Interviewer: The target is a type II toxin-antitoxin system RelE/ParE family toxin from Flavobacteriales.

Its sequence: MTYNLVILPQAQDEIHKAFEYYQHLSASALTNFDKQLEQVYHNLETNPFYQIRYKHLRAIPFKSFPFLVFFDVDQENYIIYIYSLFHTSQDPSKYPIR

The starting minibinder: MTPEELKERMKRLVRSLVESAERNERSRRRIRERDPKGADDYEIVIRLTLRRARALAKQWRRNYPDIFSEEDFEELERLIEEVERRI

Predicted starting complex, target first:
Amino acid sequence: MTYNLVILPQAQDEIHKAFEYYQHLSASALTNFDKQLEQVYHNLETNPFYQIRYKHLRAIPFKSFPFLVFFDVDQENYIIYIYSLFHTSQDPSKYPIR
Amino acid sequence: MTPEELKERMKRLVRSLVESAERNERSRRRIRERDPKGADDYEIVIRLTLRRARALAKQWRRNYPDIFSEEDFEELERLIEEVERRI
Repeated sequence: MTYNLVILPQAQDEIHKAFEYYQHLSASALTNFDKQLEQVYHNLETNPFYQIRYKHLRAIPFKSFPFLVFFDVDQENYIIYIYSLFHTSQDPSKYPIR
Repeated sequence: MTPEELKERMKRLVRSLVESAERNERSRRRIRERDPKGADDYEIVIRLTLRRARALAKQWRRNYPDIFSEEDFEELERLIEEVERRI
């Protein structure tokens, strides 16, 4: 049973910024970032029940990049709302509110 | 955020990705003969960028059909295809 991902506007902007950053570093860096992002999407679609990390939000880390993805699960409708791609060097006080 | 603001924000993200791919395609073409390995790297970046642009457009068409119309999707798809044809 798989979930449908809905990437919310803040997360879209943050992923866009990361994508732009890595494309300017190298083709290899961008390829690796994209592969990790796709792996995170796949993991969430198949089993999204990661530990709750902040209020009601769960988080899944990137393996080789300094990011956490904050998300929430709507079990009734099989939807995952991705709230943020959070850079782990940021202050935890900047975690997503919603 | 209003439905129209959300639509415009999403179109802007897709257009930004296409614009980035266009810049990289011009760079790829400029260096292709003197640095073919560098041109190959540009092609990788362009293809990943266009793949992401298309994925975003498809996601919005699927998830917000009342806001993001088939015409909106086709407009963005045409922009993506224009760059794709050059590589």

Designer: Every structure and outcome here is computed, not measured.

Interviewer: What happens with histidine in place of Leu56 and arginine in place of Gln59 on the binder?

Designer: The pair is predicted to destabilize the complex severely. In the binder's second helix, Leu56 grazes the target's Gln12, while Gln59 hydrogen-bonds to it and rests against the target's Ile7. The mutant has no reliable placement on the target, so I can't tell which change is responsible. The starting design remains the current lead.

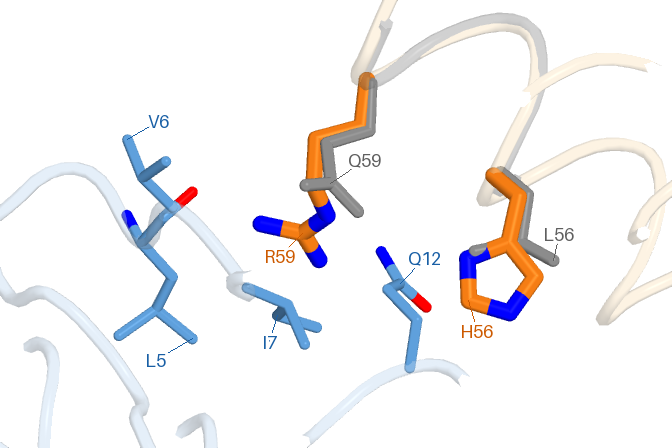
Histidine in place of Leu56 and arginine in place of Gln59, overlaid on the earlier pose near target Ile7 and Gln12, with old side chains gray, new ones orange and target residues blue. The close-ups each come from a single predicted structure, whose polar contacts are dashed; a bond that most other predictions lack is treated as absent in the text.

Interviewer: How about phenylalanine in place of Leu48, with asparagine in place of Gln59?

Designer: That mutant underperforms badly in silico and is dropped. Leu48, in the second helix, lies against the target's Leu30 and Thr31. A rigid ring may fit poorly there, or the shorter asparagine may fall short of the target's Gln12, but the new pose is too uncertain to say.

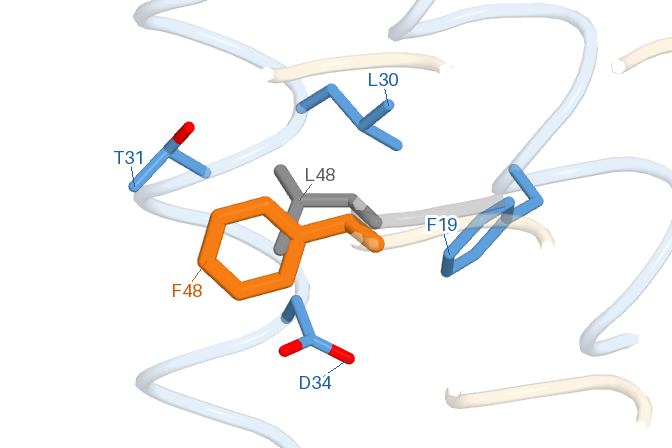
Phenylalanine in place of Leu48, with target Phe19, Leu30, Thr31 and Asp34.

Interviewer: And asparagine in place of Asp41, plus tryptophan in place of Leu48?

Designer: These are expected to reduce affinity sharply, so neither stays. Asp41 normally meets the target's Ala27, but no dependable pose emerges for the mutant. With both aromatic replacements faring poorly, I suspect limited room at position 48, though each comes with another mutation.

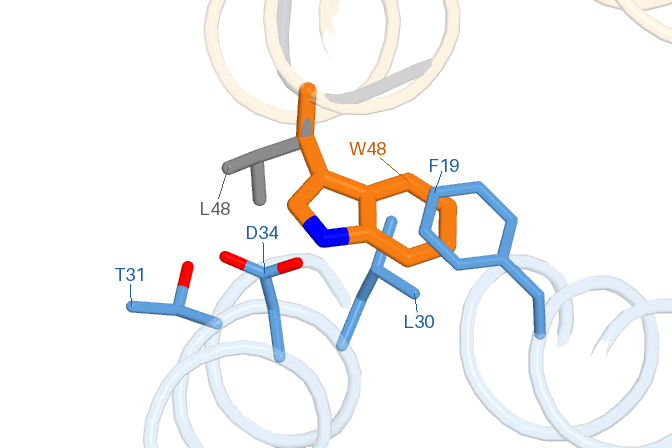
Tryptophan in place of Leu48, overlaid on the earlier pose near target Leu30 and Thr31.

Interviewer: What about leucine in place of Asp41 and glutamate in place of Trp60?

Designer: The combination is predicted to be very harmful and is set aside. Leu41 only skims the target's Ala27, and Glu60 keeps the tryptophan's faint contact with target Gln12 but not with Ile7. The binder's Arg52 also loses target Ile15, and its Gln59 loses the hydrogen bond to Gln12. Perhaps the tryptophan's bulk helps seat the helix.

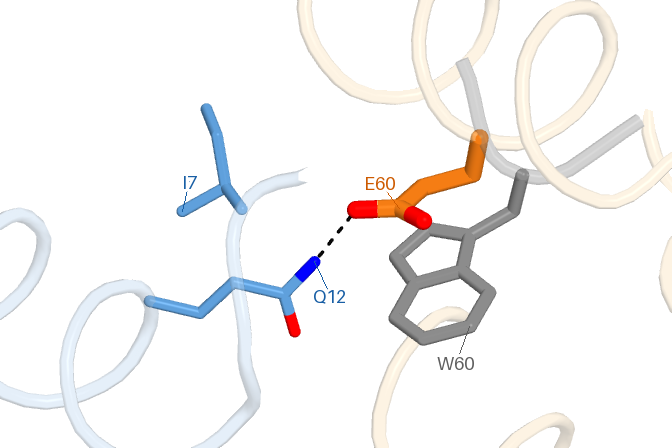
Glutamate in place of Trp60, with target Ile7 and Gln12.

Interviewer: Suppose we put phenylalanine in place of both Met10 and Arg52.

Designer: This mutant outperforms the start in silico and becomes the current lead. Phe10, in the first helix, brushes the target's Gln12, where methionine has no lasting contact. Phe52 covers the target's Ile15 and Phe19, as arginine does. An uncharged ring plausibly suits that greasy patch better, although either mutation could contribute.

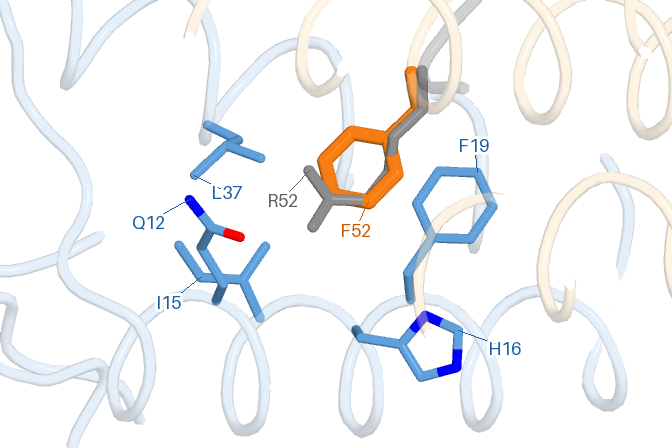
Phenylalanine in place of Arg52, with target Ile15, His16 and Phe19.

Interviewer: What if arginine returns in place of Phe52, with glutamine in place of Ser20?

Designer: Affinity is expected to fall, so the current lead stands. The binder's Gln20 keeps serine's hydrogen bond to target Gln23 and adds one to target Glu20, while Arg52 still meets Ile15 and Phe19. However, the binder's Thr49 loses its bond to Gln23 and its Trp60 leaves Gln12. The result fits a preference for phenylalanine at 52 without isolating it.

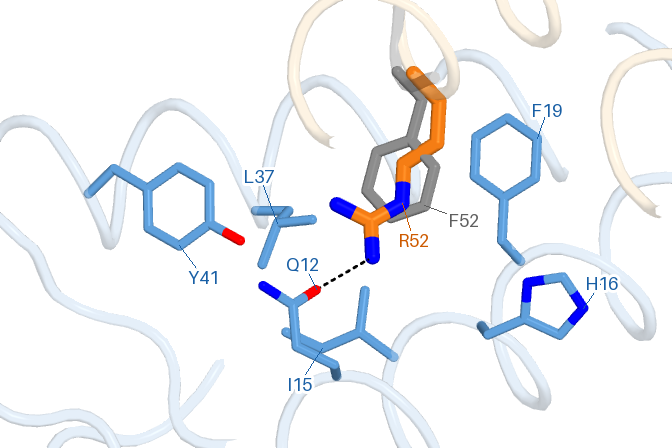
Arginine in place of Phe52, with target Ile15, His16 and Phe19.

Interviewer: What does tryptophan in place of Asn63 do alone?

Designer: It is predicted to destabilize the complex greatly, and it is discarded. Asn63, at the end of the second helix, hydrogen-bonds to Asn4 on a target strand. Tryptophan instead bonds to the backbone of Leu5 and leans on Val6. Those new contacts apparently don't replace a small polar partner for Asn4.

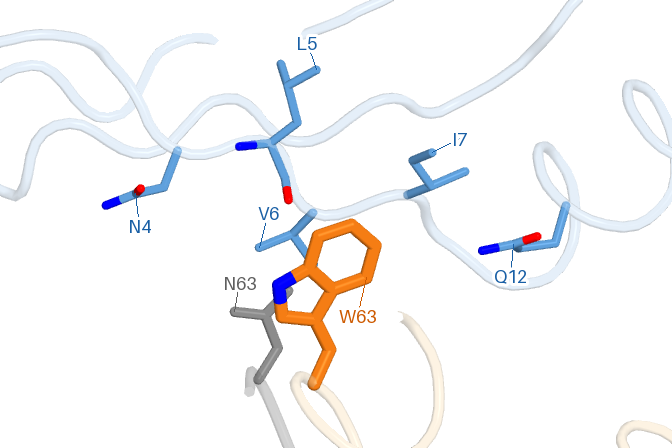
Tryptophan in place of Asn63, with target Asn4, Leu5 and Val6.

Interviewer: How does tyrosine in place of Phe52 fare, with glutamate in place of Gln59?

Designer: The mutant underperforms the current lead in silico and isn't kept. Tyr52 retains the target's Ile15 and Phe19, while position 59 trades its packing against target Ile7 for a backbone hydrogen bond. A hydroxyl beside a nonpolar patch could be costly, as could the new charge.

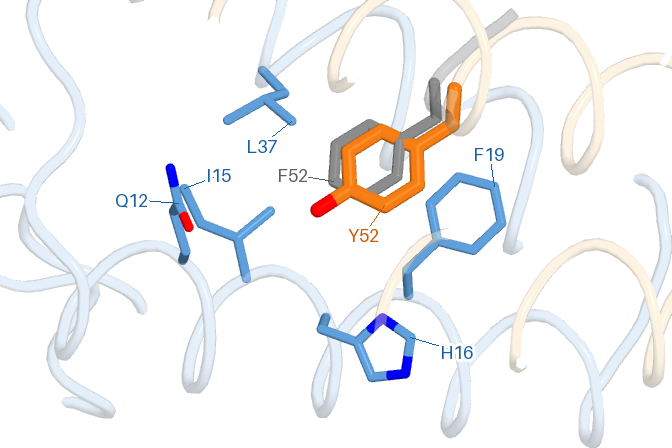
Tyrosine in place of Phe52, with target Ile15 and Phe19.

Interviewer: And isoleucine in place of Ser16, together with alanine in place of Leu48?

Designer: A steep drop in affinity is expected, and both are dropped. The binder's Ser16 only grazes the target's His16 and Glu20, whereas Leu48 spans Leu30, Thr31 and Asp34. The mutant can't be placed with confidence. Alanine probably leaves a gap, so leucine may be about the size this spot needs.

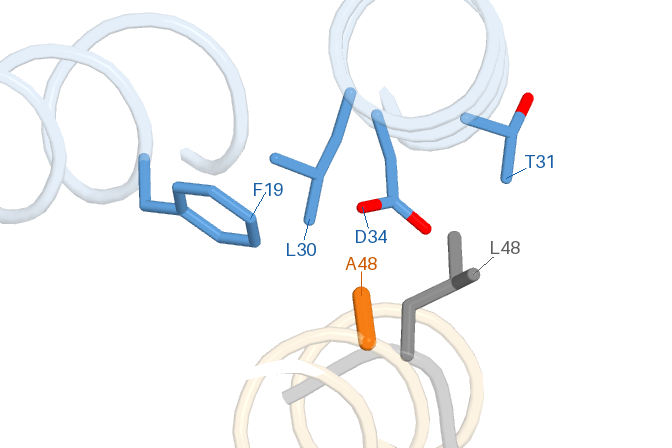
Alanine in place of Leu48, with target Leu30, Thr31 and Asp34.

Interviewer: What about methionine in place of Val45 and aspartate in place of Gln59?

Designer: Together they are predicted to be harmful, so the current lead holds. Met45 meets the same target residues as valine: Gln23, Ala27 and Leu30. Asp59 hardly reaches the target's Ile7, though the binder's Arg62 gains a bond to the Leu5 backbone. The thinner contact at 59 may be the cost.

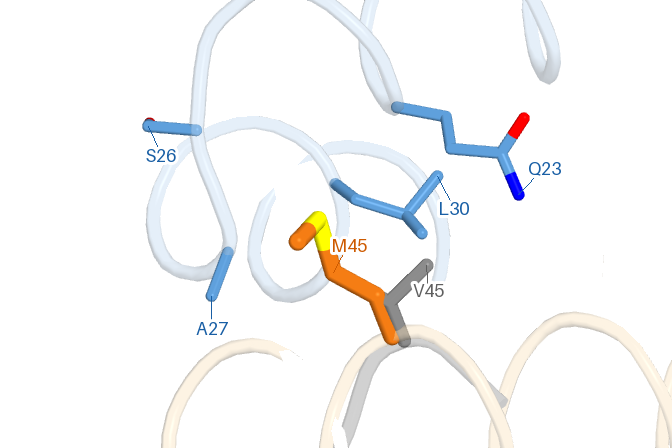
Methionine in place of Val45, with target Gln23, Ala27 and Leu30.

Interviewer: What comes of valine in place of Tyr64?

Designer: It underperforms by a wide margin in silico and is rejected. From the loop after the second helix, Tyr64 reaches the target's Val6, while valine makes no consistent contact. The binder's Thr49 also loses target Phe19 and Gln23, and its Trp60 loses Gln12. Despite new contacts elsewhere, this suggests that the tyrosine steadies the wider interface.

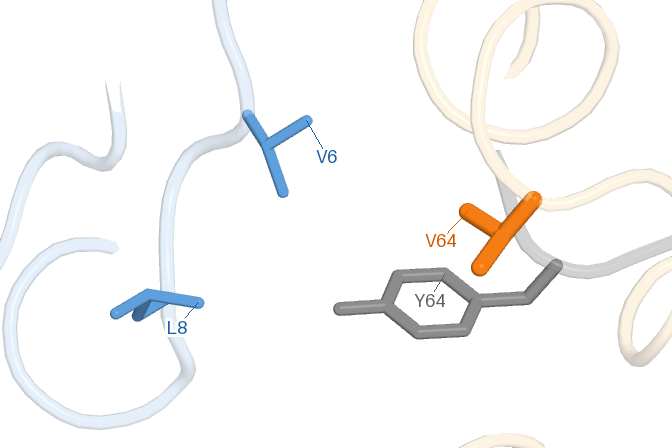
Valine in place of Tyr64, with target Val6 and Leu8.

Interviewer: And asparagine in place of Ser16?

Designer: That is predicted to be harmless but no help, so serine stays. Its light touch on the target's His16 and Glu20 disappears, and the binder's Phe52 picks up His16. This first-helix position seems to contribute little.

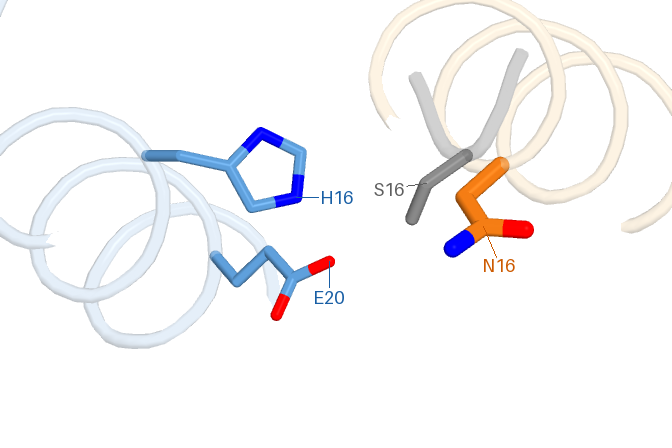
Asparagine in place of Ser16, with target His16 and Glu20.

Interviewer: Take phenylalanine in place of Leu13, with valine in place of Arg62.

Designer: The pair is expected to reduce affinity and isn't carried forward. Phe13 lies against the target's His16 just as leucine does. Arg62 hydrogen-bonds to the target's Asn4, which valine's nonpolar side chain cannot do and only brushes. That loss is the more visible explanation.

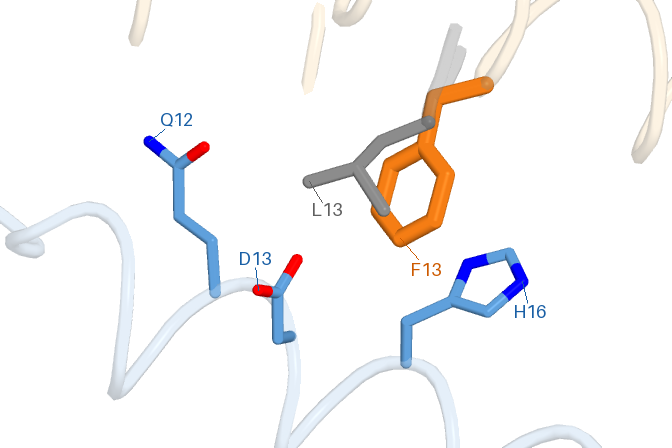
Phenylalanine in place of Leu13, with target Gln12, Asp13 and His16.

Interviewer: What about alanine in place of Arg9 and isoleucine in place of Arg51?

Designer: They are predicted to destabilize the complex severely, leaving the current lead unchanged. Arg9 touches the target's Pro9 and forms a salt bridge with Asp13, while Arg51 pairs with the target's Asp34 and Glu38. The mutant has no trustworthy pose, plausibly because those acidic residues lose their positive partners.

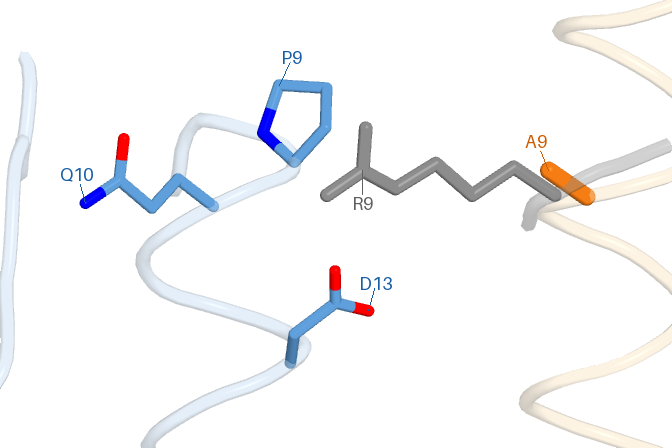
Alanine in place of Arg9, overlaid on the earlier pose near target Pro9 and Asp13.

Interviewer: How about valine in place of Leu13 and tryptophan in place of Phe52?

Designer: In silico this mutant underperforms heavily, and it is dropped. Trp52 keeps the target's Ile15 and Phe19 and extends to Ile7, Leu37 and Tyr41. But Val13 scarcely reaches target His16, and the binder's Thr49 loses its bond to Gln23. The larger ring may shift the helix, or valine may be too short. Wider contact doesn't guarantee a better design.

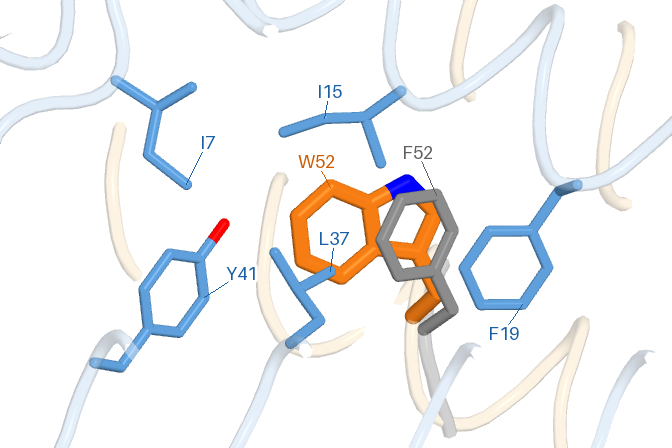
Tryptophan in place of Phe52, with target Ile7, Ile15, Phe19, Leu37 and Tyr41.

Interviewer: What does lysine in place of Arg9 do?

Designer: It is expected to enhance affinity, and this mutant becomes the current lead. Lys9 keeps the salt bridge to the target's Asp13 but gives up Pro9, while the binder's Phe52 gains His16. That gain also appears with asparagine at 16, without benefit, so the contacts don't fully explain the result.

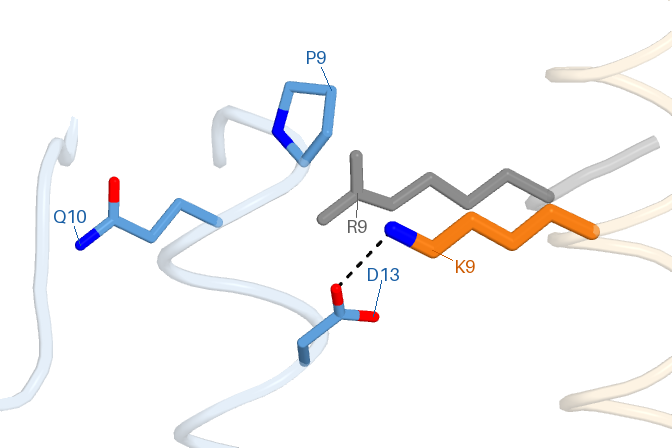
Lysine in place of Arg9, with target Pro9, Gln10 and Asp13.

Interviewer: And isoleucine in place of Val45, with histidine in place of Gln59?

Designer: The pair is predicted to stabilize the complex, and both join the current lead. Ile45 keeps the target's Ala27 and Leu30 but lets go of Gln23. His59 both rests against target Ile7 and hydrogen-bonds to its backbone, whereas glutamate offers only the bond. That combination may help, though isoleucine could share the credit.

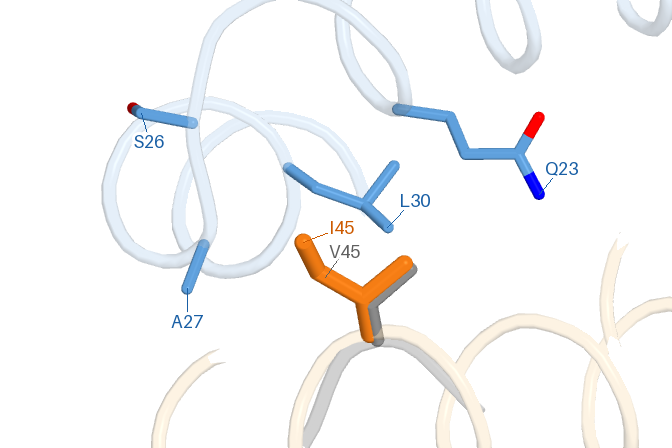
Isoleucine in place of Val45, with target Gln23, Ala27 and Leu30.

Interviewer: What about lysine in place of Arg23 and glutamine in place of Phe52?

Designer: This is predicted to be very harmful, so neither is kept. The binder's Arg23 has no stable target contact, whereas Phe52 covers the target's Ile15, His16 and Phe19. The mutant's placement is unreliable, and losing the ring seems the likelier cause.

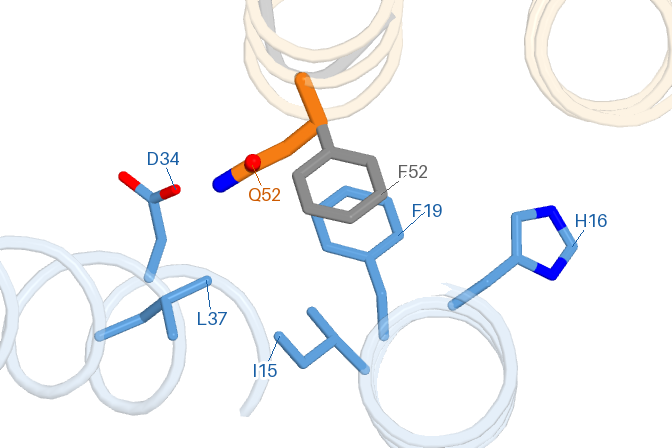
Glutamine in place of Phe52, overlaid on the earlier pose near target Ile15, His16 and Phe19.

Interviewer: Which design comes out best overall?

Designer: The one carrying Lys9, Phe10, Ile45, Phe52 and His59. It far outperforms the start in silico, with a confidently predicted interface.

Its sequence: MTPEELKEKFKRLVRSLVESAERNERSRRRIRERDPKGADDYEIIIRLTLRFARALAKHWRRNYPDIFSEEDFEELERLIEEVERRI

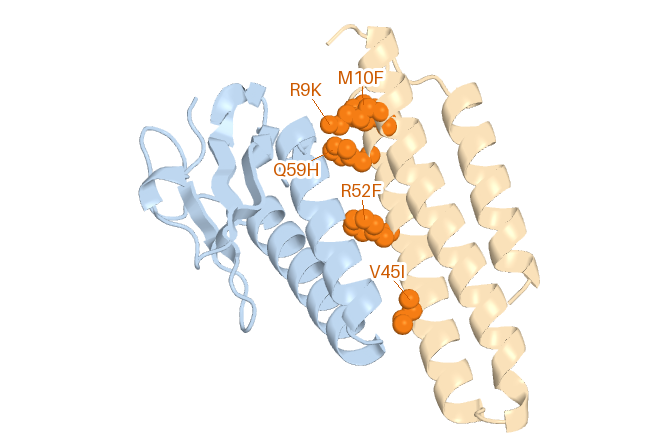
The whole final complex, with the target pale blue, the binder pale orange and side chains that differ from the start as orange spheres.

Interviewer: So what does this target want from a binder?

Designer: The predictions favor a nonpolar center with well-matched side chains. That means phenylalanine at binder position 52 over the target's Ile15, His16 and Phe19, leucines at 13 and 17 against His16, and Ile45 and Leu48 around the target's Leu30. On either side they favor positive charges, with Lys9 facing the target's Asp13 and Arg51 facing Asp34.

Along the target's strand, they favor hydrogen-bonding partners: the binder's Arg62 and Asn63 for Asn4, and its His59 and Tyr64 for the Ile7 backbone. Nearby, the binder's Trp60 meets target Gln12.

They disfavor tryptophan at 63 and valine at 64, each tested alone. With less certainty, because those mutations come in pairs, they also argue against resizing Leu48, making 52 larger or more polar, putting acids at 59 or 60, and removing the positive charges at 9 and 51.